# Mutating a nanobody against the DUF4479 domain-containing protein from *Enterococcus faecium*

The target is a DUF4479 domain-containing protein from *Enterococcus faecium*; the chain used here may be only one domain of it.

Target sequence: MHKGSIFDKIRQENDRGGTEMIFAYNKEHVGDVLLVIVADDQGAENQVKRVGDVARVSLVEAPETVVAWNIFNASALLGDINGTGQVTLTDEQIEKANTAIK

Starting nanobody, numbered sequentially from its first residue: QVQLQESGGGLVQAGGSLRLSCAGSGRISSIERMAWFRQAPGKEREFVSSIFLNFGITVYRDSVKGRFTIARDNAANAVYLQMNSLKPEDTAVYYCAALSFREEERYWGQGTQVTVSS

Computed backbone of the complex, before any changes:
Amino acid sequence: MHKGSIFDKIRQENDRGGTEMIFAYNKEHVGDVLLVIVADDQGAENQVKRVGDVARVSLVEAPETVVAWNIFNASALLGDINGTGQVTLTDEQIEKANTAIK
Amino acid sequence: QVQLQESGGGLVQAGGSLRLSCAGSGRISSIERMAWFRQAPGKEREFVSSIFLNFGITVYRDSVKGRFTIARDNAANAVYLQMNSLKPEDTAVYYCAALSFREEERYWGQGTQVTVSS
Repeated sequence: MHKGSIFDKIRQENDRGGTEMIFAYNKEHVGDVLLVIVADDQGAENQVKRVGDVARVSLVEAPETVVAWNIFNASALLGDINGTGQVTLTDEQIEKANTAIK
Repeated sequence: QVQLQESGGGLVQAGGSLRLSCAGSGRISSIERMAWFRQAPGKEREFVSSIFLNFGITVYRDSVKGRFTIARDNAANAVYLQMNSLKPEDTAVYYCAALSFREEERYWGQGTQVTVSS
């Protein structure tokens, strides 16, 4: 069976009015920063706006569309994050991440 | 500044395979993704594939899924594109790019020609 793109789930959930996110973390090589991916940008040019410990990543082309977030000092907000690479967060951690990016 | 060097292009018959490589050098600590784009004569440059270097997340345009594989070389800023089941419509100049979400920087290689004959 063909396994769909990681971004196929994001598109399907967004089409249904929900929110699907991919969480990526690598403290050893990137630092204590959680990457929250919310859309496939297909290599399109993006821009970054940082306020405090949160940076919003969006497409430069109109309409401006958010494609990702960076949450700095992530362990202070979320507690320890288990794993490296694409990680799974607890429901509580997801709720805290969602609140921080709003 | 980041410098990128592509290699591995060439002429191949339809159904064949090629492996493209891209090595990066210079100020590379800010690069989050490496990617392949391609441009055929008279067409706009289009995204082919990318990889998030420190997270292992790979992305493909739909038309190459299942045929192309992007992967990181053990060198921190080197990637390759394994292209299988090549079709004449894959003919293009293939460009390596280094992309950064955090710094909005894009760096490009000079390109390598891929020609797929029928």

Every structure here is a computed model, and every gain or loss in binding is a model's estimate from such structures, not a lab measurement.

## 1. F55Y + F101W

The predicted verdict on F55Y + F101W was improved binding, so this variant became the running best. Residue 55 is in CDR2, where F55 sat among the target's A24, Y25, N26, V30, L35 and G85; Y55 kept all of those neighbors. In CDR3, F101 had rested against the target's N46 and V57. W101 kept V57, gave up N46 and added D41, V57's neighbor V67, and A68. The larger aromatic surface of tryptophan may have helped, but the two mutations came together and the credit can't be split.

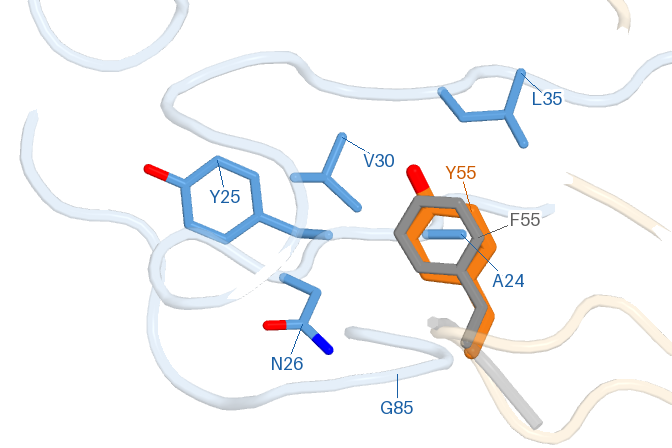
F55Y in close-up, with the old side chain in gray, the new one in orange and the target's A24, Y25, N26, V30, L35 and G85 in blue. Throughout, dashed lines are the polar contacts of just the one model drawn; the text goes by what most predictions agree on, which may be fewer bonds.

## 2. F52Y + R106L

Under F52Y + R106L, the predicted affinity of this binder moved sharply downward, and the running best stayed in place. F52, in CDR2, had been lying against the target's L35. R106, in CDR3, had used its side chain to hydrogen-bond the backbone of the target's G43. For the double mutant the model found no placement it could trust, so there are no new contacts to read. Leucine can't form a side-chain hydrogen bond, which probably hurt at 106, though F52Y may have contributed.

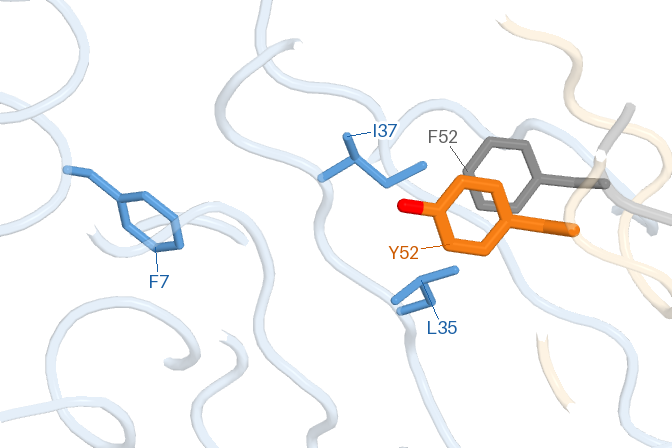
F52Y in close-up, with the target's F7, L35 and I37.

## 3. N54R + R102Q

When we introduced N54R + R102Q, what we saw was looser predicted binding, and the variant was dropped. N54 is in CDR2. Its backbone hydrogen-bonded the target's N26 and its side chain lay against V30, and R54 did both as well. In CDR3, R102 only grazed the target's V48, while Q102 brushed V48, N70 and F72. These contacts don't explain the loss. One possibility is that a charged arginine was poorly suited to a spot beside the greasy V30.

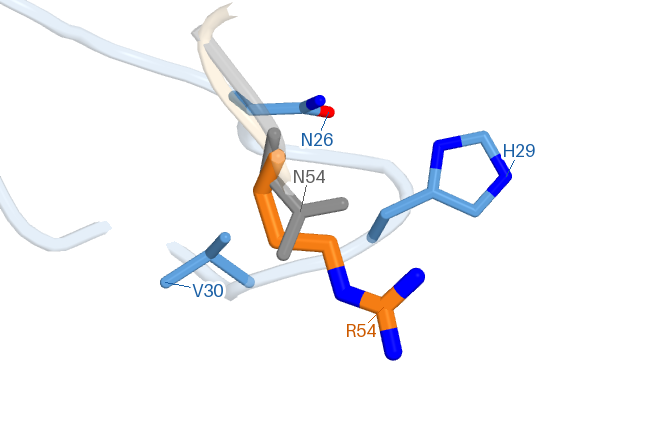
N54R in close-up, with the target's N26, H29 and V30.

## 4. R33L + T58P

After R33L + T58P, the binder was predicted to bind much more loosely, so the running best didn't change. R33, in CDR1, had formed a salt bridge with the target's D41. T58, in CDR2, had made only glancing contact with the target's G4 and I6. The model could no longer place the binder reliably. The likelier culprit is R33L, since leucine has no charge to offer an aspartate, but T58P was never tested by itself.

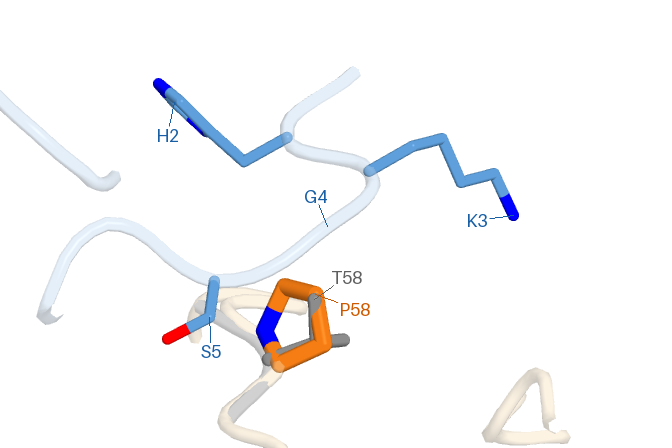
T58P in close-up, laid onto the earlier design's pose, with the target's H2, K3, G4 and S5.

## 5. W101H

The binder was altered by W101H, and its predicted grip on the target was kept about as it was. With no gain to justify a switch, W101 stayed in the running best. That is a surprise from the contacts: W101, in CDR3, had covered the target's D41, V57, V67 and A68, whereas H101 did little more than touch V48. The hydrogen bond from the side chain of nearby E104 to the backbone of V48 vanished too. Nothing in the contacts shows what made up for those losses.

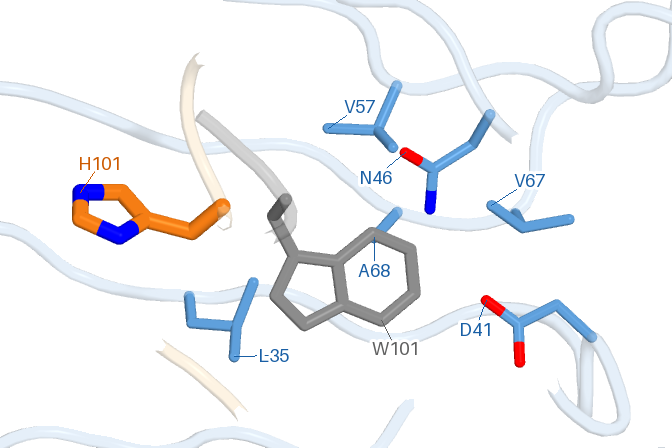
W101H in close-up, with the target's L35, D41, N46, V57, V67 and A68.

## 6. Y55F + E104G

With Y55F + E104G, predicted binding came out weaker than for the running best, which was retained. F55 held on to the target's A24, Y25, N26, V30 and L35 but lost G85. In CDR3, E104 had rested against Q47 and hydrogen-bonded the backbone of V48 through its side chain; G104 merely skimmed N46. Farther off, the binder's K65 lost its salt bridge with the target's D8. Glycine has no side chain to replace what E104 did, a plausible part of the loss, but the mutations weren't separated.

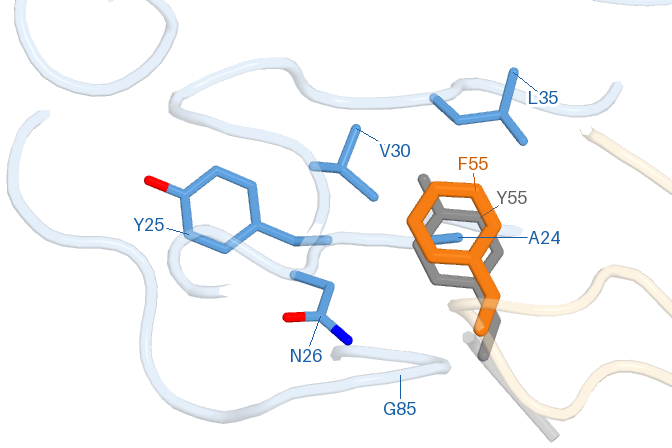
Y55F in close-up, with the target's A24, Y25, N26, V30, L35 and G85.

## 7. E104Q

The predicted verdict on E104Q was improved binding, and Q104 was carried forward. This is the same CDR3 position, now changed alone. E104 had been against Q47 and hydrogen-bonded to the backbone of V48, while Q104 made only light contact with N46, Q47 and V48. On contacts alone, that looks like a step back. A possible reason for the gain is that glutamine stays polar but drops the negative charge, which can be costly to bury at an interface.

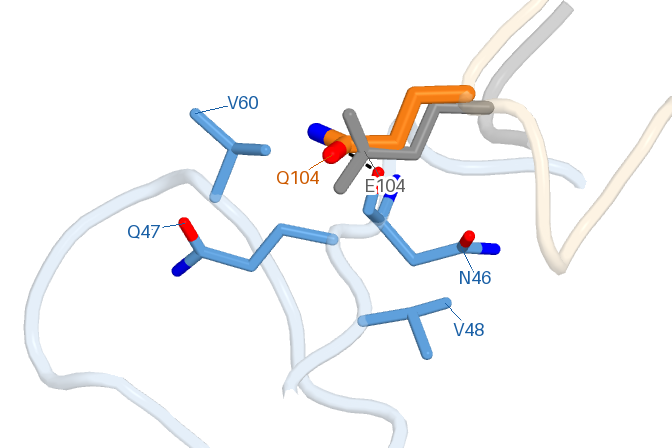
E104Q in close-up, with the target's N46, Q47, V48 and V60.

## 8. Y55M + R106S

Under Y55M + R106S, the predicted affinity moved downward by a wide margin, and the variant was discarded. Y55 had filled the CDR2 contact with the target's A24, Y25, N26, V30, L35 and G85, and R106 had hydrogen-bonded the backbone of G43. Neither replacement could be assessed in place, because the model gave no dependable pose. Serine is polar but much shorter than arginine, so it may not have reached G43. Losing the aromatic ring at 55 could matter just as much.

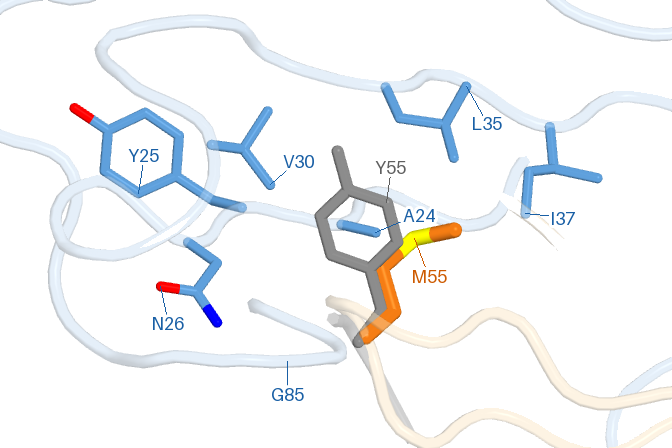
Y55M in close-up, laid onto the earlier design's pose, with the target's A24, Y25, N26, V30, L35, I37 and G85.

## 9. R33K + F52Y

When we introduced R33K + F52Y, we saw looser predicted binding, so R33 and F52 remained. The contact list hardly moved. K33 in CDR1 kept the salt bridge with the target's D41, as expected when one positive side chain replaces another. Y52 in CDR2 still lay against L35 and I37, as F52 had. The contacts leave the drop unexplained. Tyrosine's extra polar group next to two greasy residues may have carried a cost in this background.

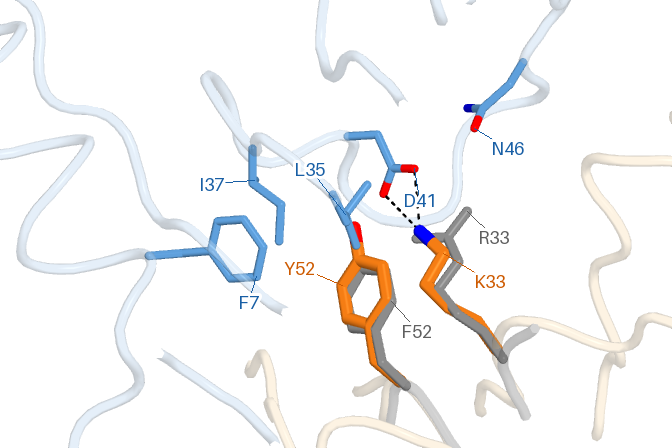
F52Y and R33K in close-up, with the target's F7, L35, I37, D41 and N46.

## 10. I57V

After I57V, the binder was predicted to bind more loosely, and I57 was kept. This CDR2 isoleucine had been pressed against the target's I6. V57 lost that contact and only grazed A24 and I37. Valine is just as greasy but smaller, so the simplest inference is that it left less surface to bury.

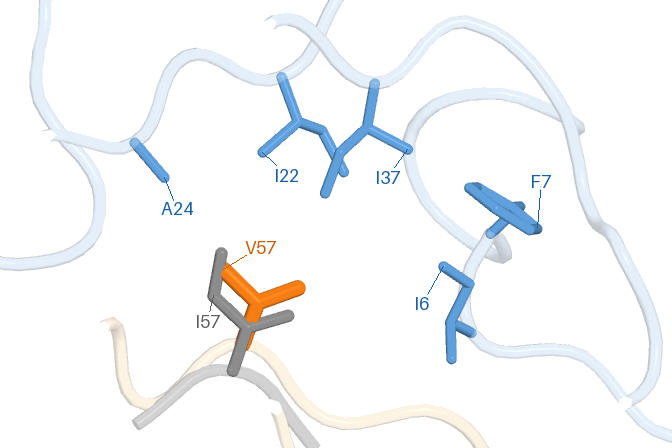
I57V in close-up, with the target's I6, F7, I22, A24 and I37.

## 11. E32D + V59F

The binder was altered by E32D + V59F, and its predicted grip on the target was tightened; both mutations entered the running best. Residue 32, in CDR1, had no steady contact with the target before or after. At the end of CDR2, V59 had sat against the target's F7, whereas F59 settled against I22 and D40. The whole pose shifted, and I57 traded I6 for I22, I37 and Q86. The larger phenylalanine probably helped by covering more greasy surface, though E32D wasn't tested separately.

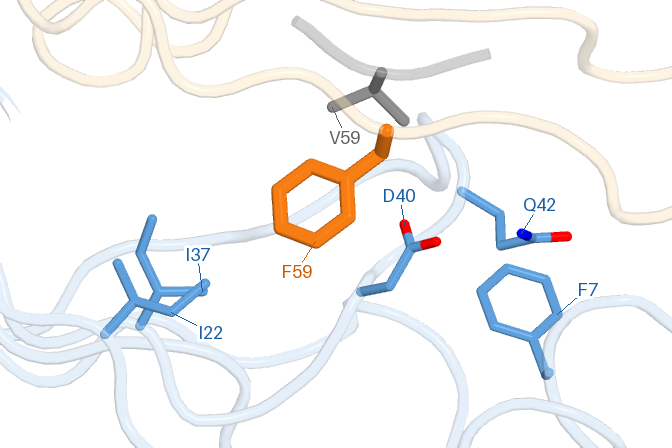
V59F in close-up, with the target's F7, I22, I37, D40 and Q42.

## 12. F52L + F59S

With F52L + F59S, predicted binding came out weaker than for the running best, so both phenylalanines stayed. L52 only skimmed the target's L35 and I37, where F52 had been firmly against them. S59 went back to F7 and gained a hydrogen bond to D40, and the backbone of the binder's Y60 picked up another to Q42. Meanwhile, I57 lost I22. The new hydrogen bonds apparently didn't repay the greasy, aromatic surface given up at the two positions.

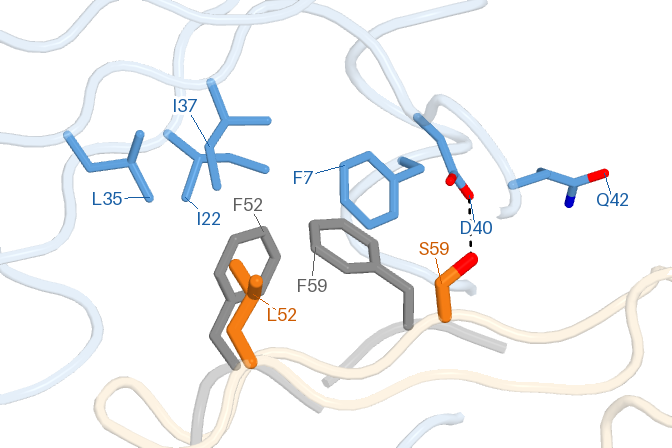
F59S and F52L in close-up, with the target's F7, I22, L35, I37, D40 and Q42.

## 13. N54H + R106Y

The predicted verdict on N54H + R106Y was greatly reduced binding, and the running best held. H54 kept both the backbone hydrogen bond to the target's N26 and the contact with V30. The visible change was in CDR3: R106 had hydrogen-bonded the backbone of G43, while Y106 simply lay against that glycine. Losing that bond, along with arginine's positive charge, is a reasonable suspect, but N54H can't be cleared.

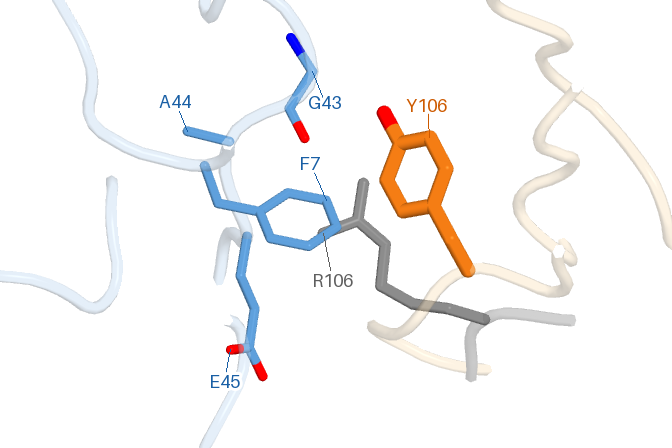
R106Y in close-up, with the target's F7, G43, A44 and E45.

## 14. N54I + I57L

Under N54I + I57L, the predicted affinity moved downward, so N54 and I57 were retained. I54 still touched the target's N26 and V30, but the backbone hydrogen bond to N26 was gone. L57 stayed against I22 and Q86 and lost I37. Swapping polar asparagine for a greasy residue may not suit a spot shared with the polar N26, and the lost contact at 57 may have added to the damage.

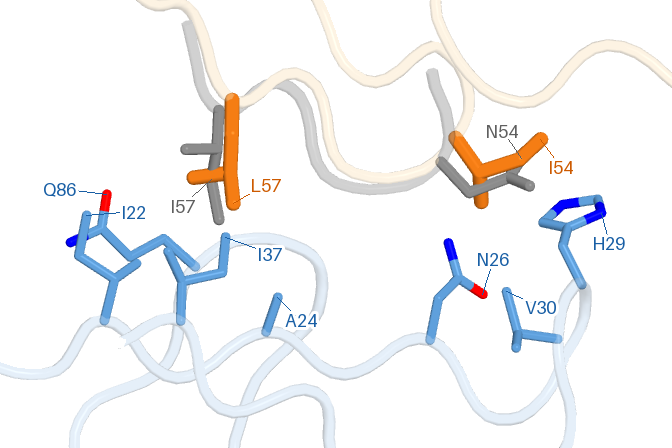
I57L and N54I in close-up, with the target's I22, A24, N26, H29, V30, I37 and Q86.

## 15. Y55L + R106H

When we introduced Y55L + R106H, we saw looser predicted binding, and the variant went no further. L55 kept the target's A24, Y25 and L35 but lost N26, V30 and G85. H106 had no lasting contact, so the hydrogen bond to the backbone of G43 was lost. N54 gained H29 and I57 gained A24, evidently not enough to compensate. Leucine is smaller than tyrosine and not aromatic, which fits the thinner contact at 55.

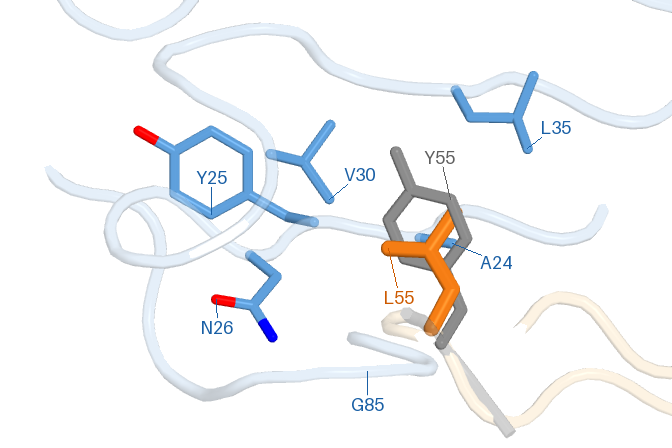
Y55L in close-up, with the target's A24, Y25, N26, V30, L35 and G85.

## 16. R33Y + F52L

After R33Y + F52L, the binder was predicted to bind far more loosely, leaving the running best as it was. R33 had been paired with the target's D41 and F52 had covered L35 and I37. As with R33L earlier, the model couldn't settle the binder on the target. Tyrosine is polar but carries no positive charge for D41, which may account for much of the loss, with F52L as a possible accomplice.

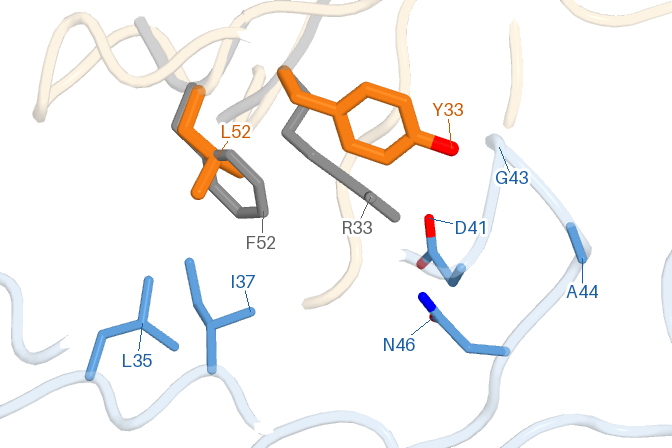
R33Y and F52L in close-up, laid onto the earlier design's pose, with the target's L35, I37, D41, G43, A44 and N46.

## 17. Y55L + I57M

The binder was altered by Y55L + I57M, and its predicted grip on the target was loosened, so neither mutation was kept. L55 again held only the target's A24, Y25 and L35. M57 kept I22 and I37 and swapped Q86 for A24. N54 also reached H29, and the backbone of Y60 hydrogen-bonded Q42. The clearest deficit was at 55, where the aromatic ring was missing, but I57M may have played a part.

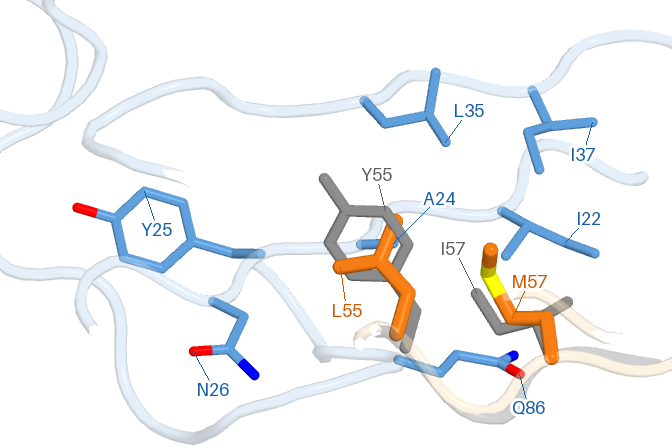
Y55L and I57M in close-up, with the target's I22, A24, Y25, N26, L35, I37 and Q86.

## 18. R33K + F52Y

With R33K + F52Y, tried before but now in a background carrying D32 and F59, predicted binding came out stronger than for the running best, and the pair was adopted. K33 kept the salt bridge with the target's D41, and Y52 stayed against L35 and I37. What differed was CDR3: L99 now met N46, while W101 reached L35 and hydrogen-bonded N46. Those gains may explain the improvement, and they suggest that the value of this pair depends on the residues around it.

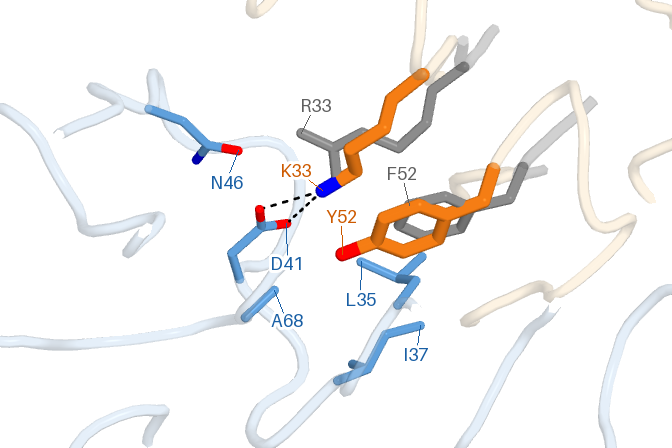
F52Y and R33K in close-up, with the target's L35, I37, D41, N46 and A68.

## The overall best

The R33K + F52Y variant just described was the overall best, predicted to bind far better than the starting nanobody. It carries E32D, R33K, F52Y, F55Y, V59F, F101W and E104Q.

Final design: QVQLQESGGGLVQAGGSLRLSCAGSGRISSIDKMAWFRQAPGKEREFVSSIYLNYGITFYRDSVKGRFTIARDNAANAVYLQMNSLKPEDTAVYYCAALSWREQERYWGQGTQVTVSS

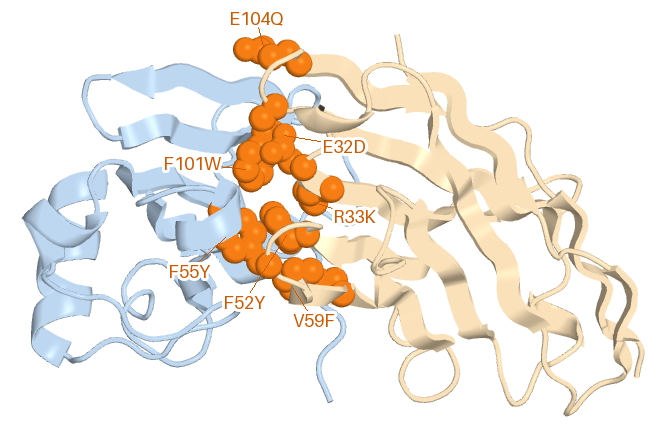
The whole final complex, with the target in pale blue, the binder in pale orange and the side chains that differ from the start as orange spheres.

## What this target wants from a binder

The predictions favored a broad CDR2 contact over the target's greasy strand residues, flanked by a few polar anchors. Position 55 favored tyrosine: phenylalanine, methionine and leucine all appeared in losing variants, though always with a second mutation. Position 52 favored an aromatic, with tyrosine paying off only in the later background. Position 57 favored isoleucine; valine lost on its own, and leucine and methionine lost in pairs. Phenylalanine at 59 looked better than valine or serine, again only in combinations.

Among the anchors, position 33 wants a positive charge for the target's D41. Lysine and arginine both kept that salt bridge, while the variants with leucine or tyrosine fell badly. R106 is best left alone: leucine, serine, tyrosine and histidine all came with losses, most of them large, though never tested singly. N54 also looks worth keeping, since arginine, histidine and isoleucine all appeared in weaker variants, even where its contacts survived.

In CDR3, glutamine at 104 was favored over glutamate, and in the final model its side chain hydrogen-bonds the backbone of V48. Tryptophan at 101 makes rich contacts in that model, but histidine once did about as well, so its importance is less certain.

The things to avoid are uncharged residues at 33, trimmed or non-aromatic side chains at 52 and 55, and any replacement of R106 without a strong reason. It's also worth retesting a failed mutation once its surroundings change, as R33K + F52Y showed.